A protein surface that mixes arginines and lysines with nonpolar side chains poses two chemical problems at once. A binder has to compensate any charged groups that it takes away from water, and it has to fit the nonpolar groups beside them. The target here, acyl-homoserine-lactone synthase from Pectobacterium carotovorum subsp. carotovorum, presented such a surface on its helices.

The target sequence was: MLEIFDVNHTLLSETKSGELFTLRKETFKDRLNWAVQCTDGMEFDQYDNNNTTYLFGIKDNTVICSLRFIETKYPNMITGTFFPYFKEINIPEGNYLESSRFFVDKSRAKDILGNEYPISSMLFLSMINYSKDKGYDGIYTIVSHPMLTILKRSGWGIRVVEQGLSEKEERVYLVFLPVDDENQEALARRINRSGTFMSNELKQWPLRVPAAIAQA

The starting design was an 83-residue minibinder: SEAELRARALRLFGRVDNVFDFAFENQIGNKEAWALFDEVNEVEQRYDREGELDERRLAVLLERLYEIFRREADPESVREAFQ

The two are predicted to dock like this:
Amino acid sequence: MLEIFDVNHTLLSETKSGELFTLRKETFKDRLNWAVQCTDGMEFDQYDNNNTTYLFGIKDNTVICSLRFIETKYPNMITGTFFPYFKEINIPEGNYLESSRFFVDKSRAKDILGNEYPISSMLFLSMINYSKDKGYDGIYTIVSHPMLTILKRSGWGIRVVEQGLSEKEERVYLVFLPVDDENQEALARRINRSGTFMSNELKQWPLRVPAAIAQA
Amino acid sequence: SEAELRARALRLFGRVDNVFDFAFENQIGNKEAWALFDEVNEVEQRYDREGELDERRLAVLLERLYEIFRREADPESVREAFQ
Repeated sequence: MLEIFDVNHTLLSETKSGELFTLRKETFKDRLNWAVQCTDGMEFDQYDNNNTTYLFGIKDNTVICSLRFIETKYPNMITGTFFPYFKEINIPEGNYLESSRFFVDKSRAKDILGNEYPISSMLFLSMINYSKDKGYDGIYTIVSHPMLTILKRSGWGIRVVEQGLSEKEERVYLVFLPVDDENQEALARRINRSGTFMSNELKQWPLRVPAAIAQA
Repeated sequence: SEAELRARALRLFGRVDNVFDFAFENQIGNKEAWALFDEVNEVEQRYDREGELDERRLAVLLERLYEIFRREADPESVREAFQ
């Protein structure tokens, strides 16, 4: 059983935070060569604070995937860190989240869930399920072109709000991910193209689904 | 038959999902690769909408993506992702 659920920073245990921040260092510093701050083999920054909620994908007490949410009314990476890459950023007032630090540990996912498990799509689905459950209207995030293409493939009716250039002159996008029943259904249908999952399993929060896909 | 076509489509689209995930995890930024991914999406959308699977075009697109990725990422990892 794969479980994806939320934990606020204030409730994050020492063991779970240590695992998360170590995985973030391995992913963003070691594998992706991002310019992130690392302390004692862990990656965390000023946006890991009491206003932060994490989504965790876990099986057998092992973290497989995660992401970070902060309400856009609080300091966040879009307005505090990425704004120089864009000519102008205007996040409207409203009940919105900012998302960052989206990762899947592919090695753990392969070992525990198998090669064909749609873990990235499950994490996208968890984002909309959590947001609906908590009453948010949408999510803002900064993504690369590859992530934009992946989001478009997911069935999420996303909107590119602005385009910018990173310090390496690579395109980056400010994207709005609408939270509503239509988009939740679109994500669930795309995941369940093969009919592997029960429809009611895919729309709940926390998200609890079979960890194994039916074999051949 | 329709059942056989559906089985082939699901297998091929599962491989497509792995290639997309690989490209994301390895920060493939090659413009030609992402143009090919747009064409892959077109093939998949046509199958979803019309039930027509252009297997030959999909195979060509995946082969071209493989050629790009084996030059830009770890060869063993690329072979594994394209299985």

All structures and binding outcomes described here were predicted by computation, and none was measured.

In the starting model, the binder's first helix set D17 against target R153 and R190, D21 against target K106, and E25 against target R31 and K106. Binder F20 lay on target T149 and R153, and binder F24 on target M147 and I150. From the binder's second helix, W34 covered target P146 and T149, while E44 and D48 paired with target arginines. Each variant was made from the best design so far and compared with it.

The L10E variant, modelled in complex with the target, was seemingly a weaker binder. L10, in the binder's first helix, had rested against target R193. A glutamate might have been expected to pair with that arginine, but the variant could not be placed reliably on the target, so no contacts were available to explain the loss.

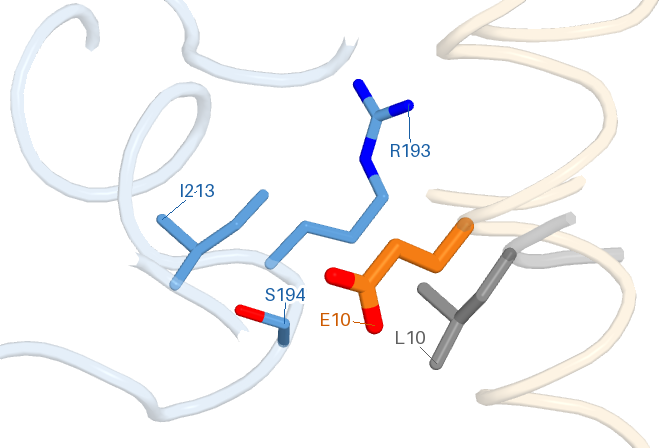
L10E is shown near target R193, S194 and I213, with the old side chain gray, the new one orange and target residues blue. The close-ups each come from a single predicted structure, whose polar contacts are dashed; the discussion ignores those that don't recur across predictions.

After E44Y, the predicted affinity for the target was far lower. Binder E44 had formed salt bridges with target R153, R190 and R193, and with tyrosine there the complex had no dependable arrangement. The likely cause was that a bulky, neutral ring could not replace a carboxylate amid clustered positive charges.

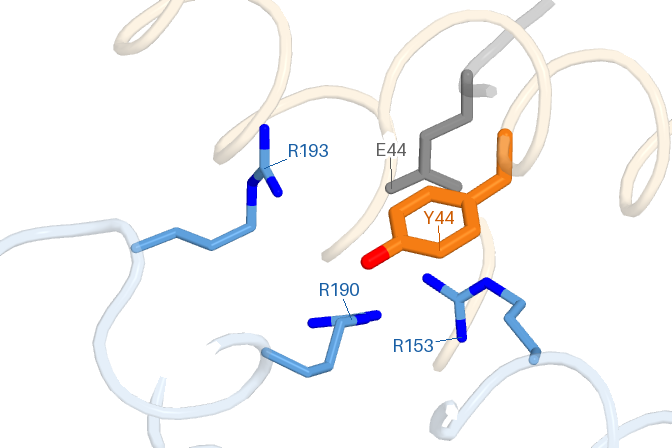
E44Y is shown with target R153, R190 and R193.

E25Q probably left the design a weaker binder in the prediction. Like the glutamate, this first-helix glutamine made a backbone hydrogen bond to target R31 and lay against target K106. New contacts appeared elsewhere, including a hydrogen bond from binder N26 to target K106. Any loss may have come from removing a negative charge near two basic residues.

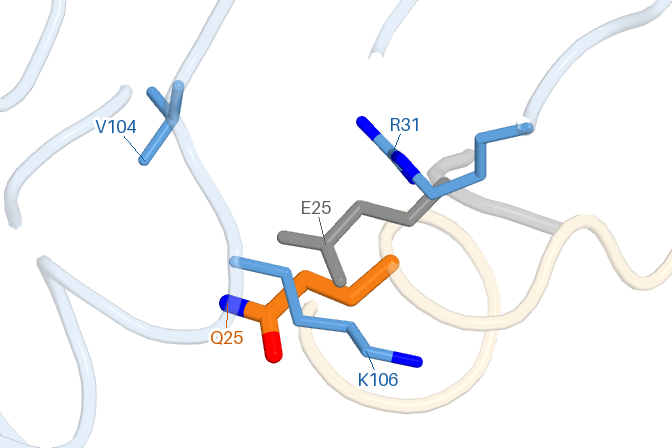
E25Q is shown with target R31, V104 and K106.

When it came to L10K and F37L, made together, predicted binding got far better. Binder K10 gave up the leucine's contact with target R193 and found no lasting partner. In the second helix, L37 only grazed target T149, as the phenylalanine had. The contacts did not explain the gain, and neither substitution could be credited alone. Both were carried forward.

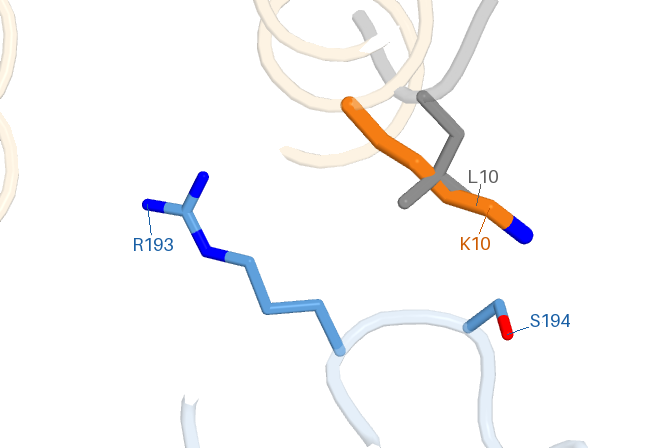
L10K is shown with target R193 and S194.

As a result of F13Y and F24Q, both in the first helix, predicted affinity was lost. Binder Y13 settled against target R193, which the phenylalanine had hardly reached. Binder Q24 still touched target I150 but no longer target M147, and binder F20 lost target T149. Putting a polar amide on a nonpolar patch was a plausible cost, although its effect could not be separated from the tyrosine's.

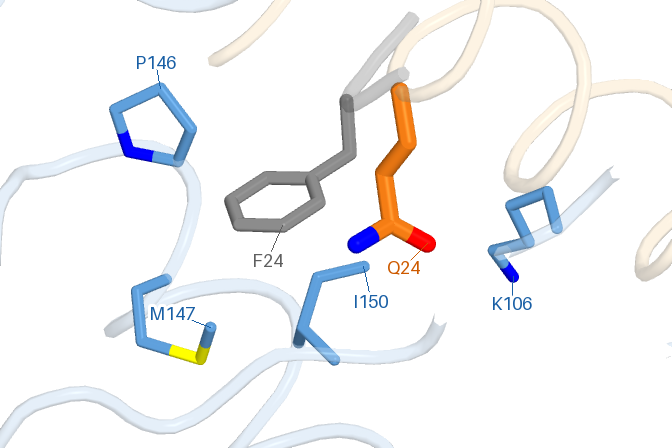
F24Q is shown with target K106, P146, M147 and I150.

The variant carrying D17W and W34F appeared, when modelled, to be a far weaker binder, and it had no trustworthy placement on the target. The first substitution removed the acid that had paired with target R153 and R190. The second shrank the aromatic side chain that had covered target P146 and T149. Either or both could have been responsible.

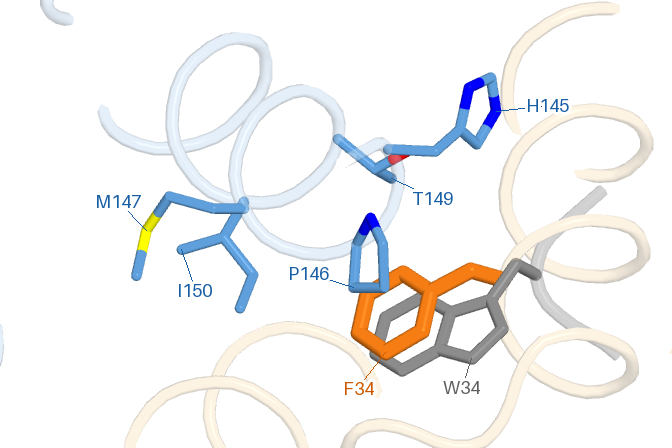
W34F is shown with target H145, P146, M147, T149 and I150.

After D17E and E44H, the computed affinity was lower. Binder E17 preserved the salt bridges to target R153 and R190 and also reached target R193. Binder H44, however, offered only a hydrogen bond to target R153 in place of the glutamate's salt bridges. The lost charge at position 44 seemed the likelier cause, in keeping with E44Y, though the paired change could not establish that.

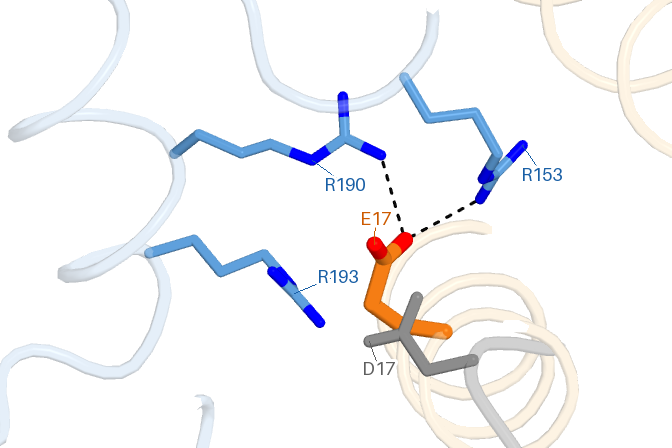
D17E is shown with target R153, R190 and R193.

D38L left the design a weaker predicted binder. D38, in the binder's second helix, had hydrogen-bonded to target H145 and T149. Leucine touched the same residues but could not form those bonds, and binder E44 also lost its salt bridges to target R190 and R193. This spot apparently suited a polar partner better than a nonpolar one of similar size.

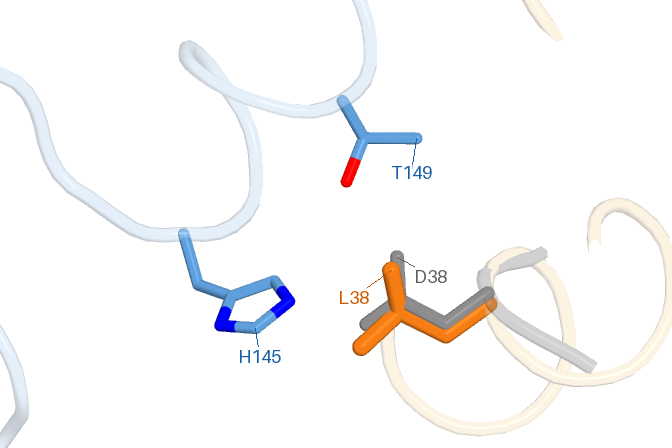
D38L is shown with target H145 and T149, with the old binder laid onto the new pose.

As for Q27F, in the loop after the first helix, modelled binding got worse. The glutamine had leaned on target L32, whereas the phenylalanine made no persistent contact. Binder I28 instead met target L32 and P146, and binder F20 lost target T149. A more hydrophobic side chain thus did not guarantee packing, even with a leucine available on the target.

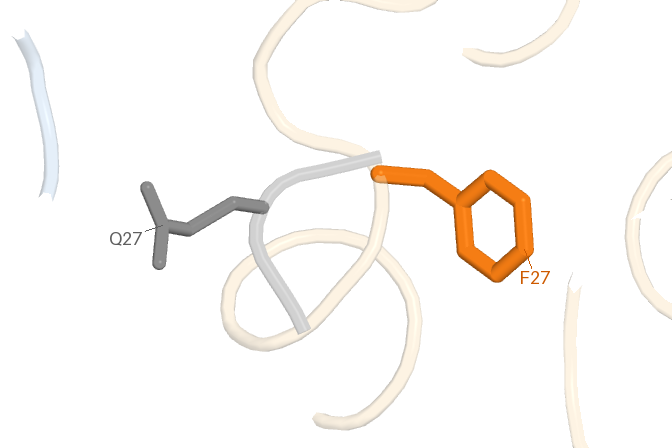
Q27F is shown with the old binder laid onto the new pose and no target residue close enough to draw.

As a result of E44Y, now made in the design containing K10 and L37, predicted affinity was again lost. This time the contacts could be read. Tyrosine lay against target R190, but the salt bridges to target R153, R190 and R193 were gone, as was a hydrogen bond from binder N41 to target R153. Packing on an arginine seemed a poor substitute for balancing its charge.

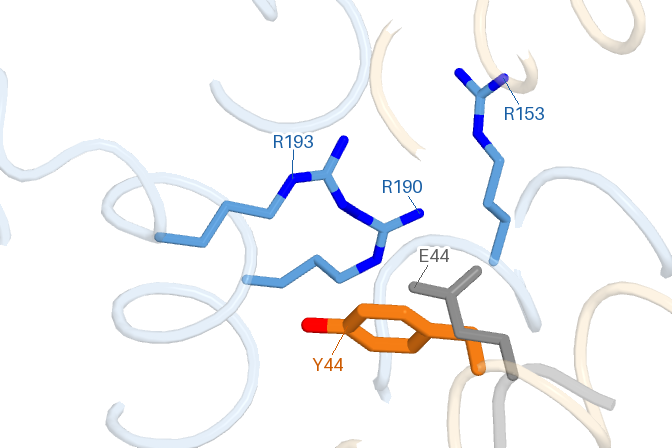
E44Y is shown beside target R153, R190 and R193.

The I28Q variant, modelled with the target, was seemingly a stronger binder. I28, in the binder's loop, had lacked a stable contact, while glutamine rested on target P146. Binder E25 gained a salt bridge to target R31, and binder Q45 a hydrogen bond to the backbone of target K152, although binder D17 lost its pairing with target R190. Glutamine may have helped seat the loop, since it can pack while keeping its amide hydrated. The substitution was retained.

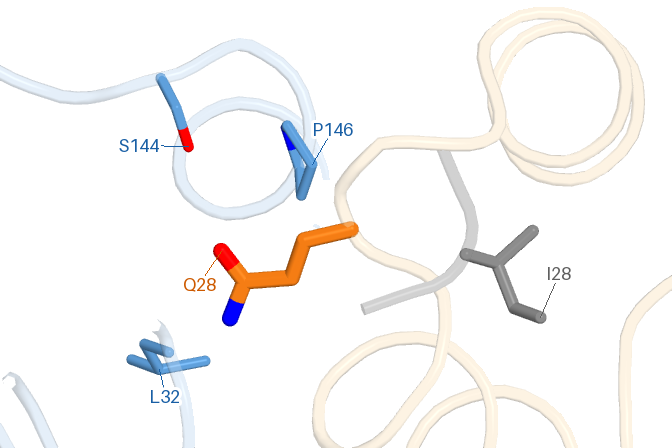
I28Q is shown with target L32, S144 and P146.

After D21Q, the expected affinity was lower. The first-helix aspartate had formed a salt bridge with target K106, whereas glutamine merely brushed target N115. Binder E25 switched its salt bridge from target R31 to target K106. This suggested that one acid could not adequately serve both basic residues here.

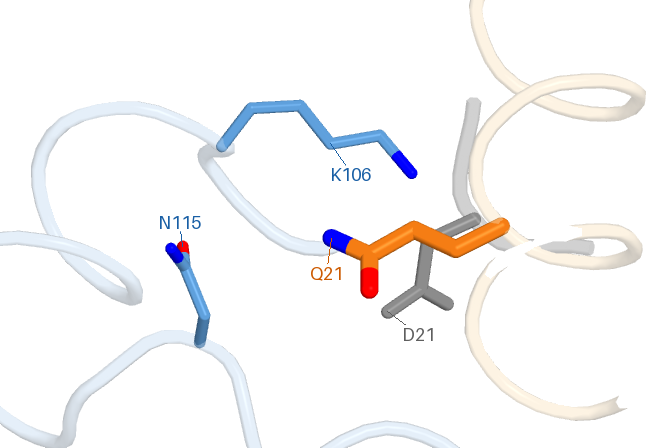
D21Q is shown with target K106 and N115.

I68V left the design about as good a binder in the prediction, and it was not kept. Neither side chain at this third-helix position held a contact with the target, so trimming a methyl group plausibly mattered little. Binder E25 again traded target R31 for target K106, which suggested that this switch alone had not caused the loss with D21Q.

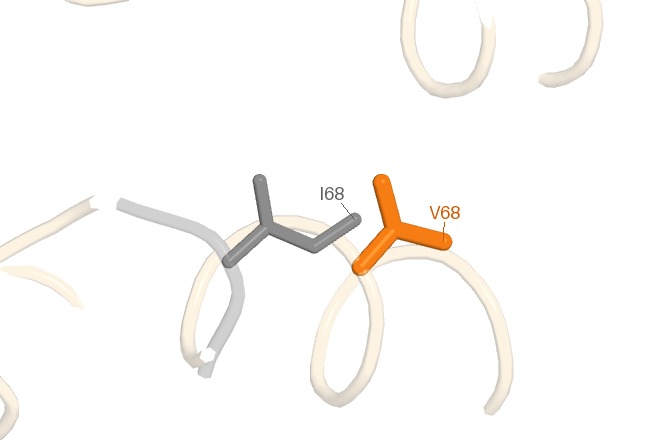
I68V is shown with no target residue close enough to draw.

When it came to F20M, predicted binding got better. Methionine lay on target T149 and R153, as phenylalanine had. Around it, binder V16 and E44 gained packing against target R153, and binder F13 gained a backbone hydrogen bond to the same arginine. A flexible side chain may have let its neighbors approach more closely than the rigid ring allowed. This variant became the best design so far.

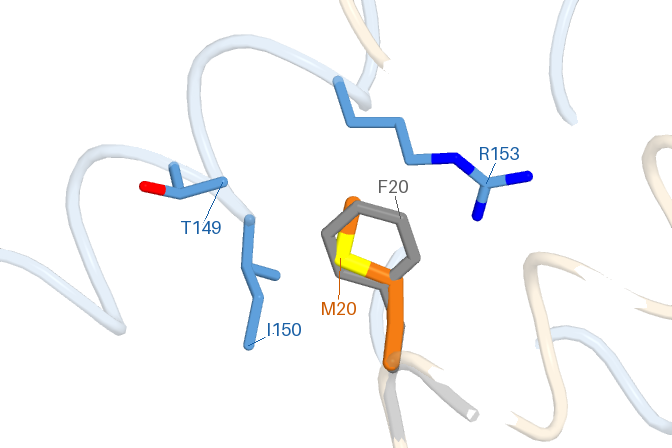
F20M is shown with target T149, I150 and R153.

As a result of E39R, computed affinity was neither appreciably gained nor lost, and the substitution was set aside. Neither residue at this second-helix position engaged the target consistently, though some contacts shifted elsewhere. Tolerance of a full charge reversal suggested that the placement of the binder's acids mattered more than its net charge.

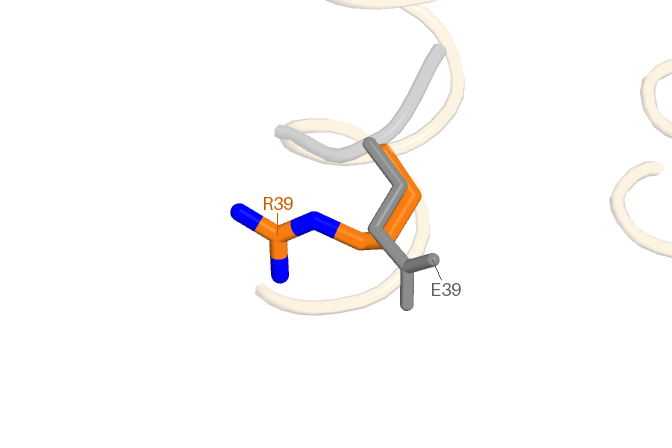
E39R is shown with no target residue near enough to include.

The E25D variant, modelled in the complex, was seemingly little different as a binder. Aspartate formed salt bridges with both target R31 and K106, where glutamate had paired with the first and rested on the second. Meanwhile binder Q28 lost target P146 and binder W34 lost target I150, perhaps offsetting the added pairing. The glutamate stayed.

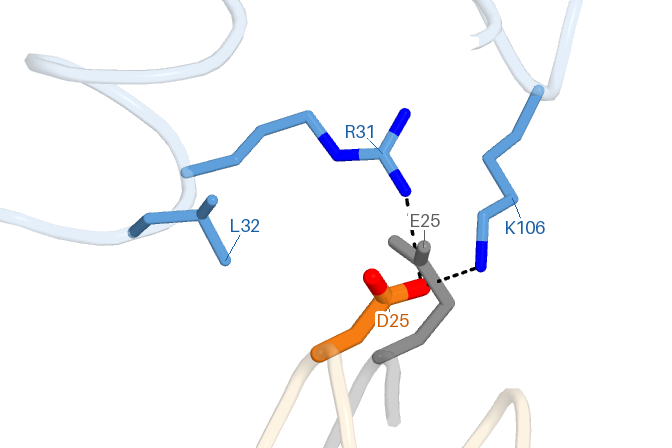
E25D is shown with target R31, L32 and K106.

After Q28E, the predicted affinity was far lower. Binder Q28 had by now been touching both target L32 and P146, and glutamate kept only the proline. Binder V16 and M20 also lost their packing on target R153, and binder D21 its salt bridge to target K106. Because glutamine and glutamate are nearly the same shape, the likely cost was a charge placed against nonpolar groups.

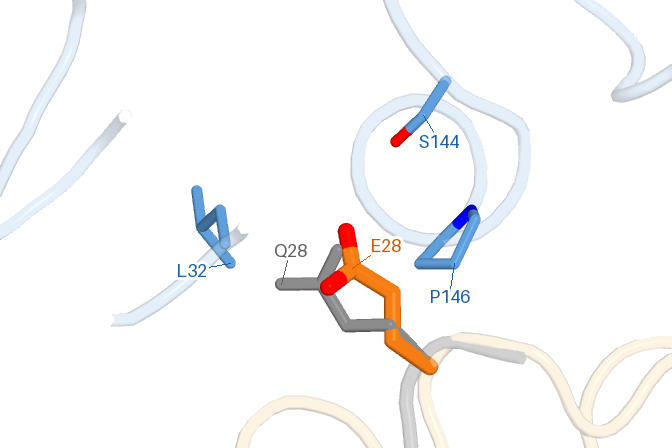
Q28E is shown with target L32, S144 and P146.

The best design overall combined L10K, F20M, I28Q and F37L. It was predicted to bind far better than the starting design, and its interface was modelled with confidence.

Its sequence was: SEAELRARAKRLFGRVDNVMDFAFENQQGNKEAWALLDEVNEVEQRYDREGELDERRLAVLLERLYEIFRREADPESVREAFQ

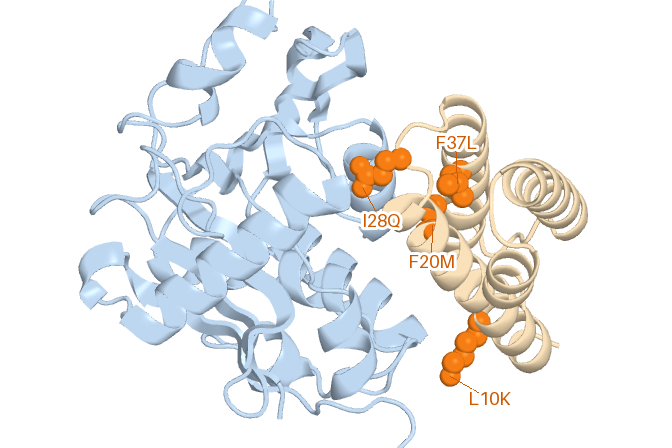
The final complex is shown with the target pale blue, the binder pale orange and the side chains that differ from the start as orange spheres.

The predictions favored a binder with acids placed directly against the target's basic residues. Binder E44, facing target R153, R190 and R193, and binder D21, facing target K106, had the clearest support, with D17 and D48 adding salt bridges in the final model. Either acid served at binder position 25, near target R31. Binder D38 supplied hydrogen bonds to target H145 and T149.

Between these charged anchors, the predictions favored flexible methionine at binder position 20, against target T149 and R153, and neutral glutamine at position 28, against target L32 and P146. The aromatic binder residues F24 and W34 covered the patch around target P146, M147 and I150, although neither was changed alone. Binder K10 and L37 were favored as a pair, for reasons the contacts did not reveal. The changes to avoid were replacing the anchoring acids with neutral side chains, putting phenylalanine at binder position 27 or leucine at 38, and placing a negative charge at 28, where the target offered nonpolar partners.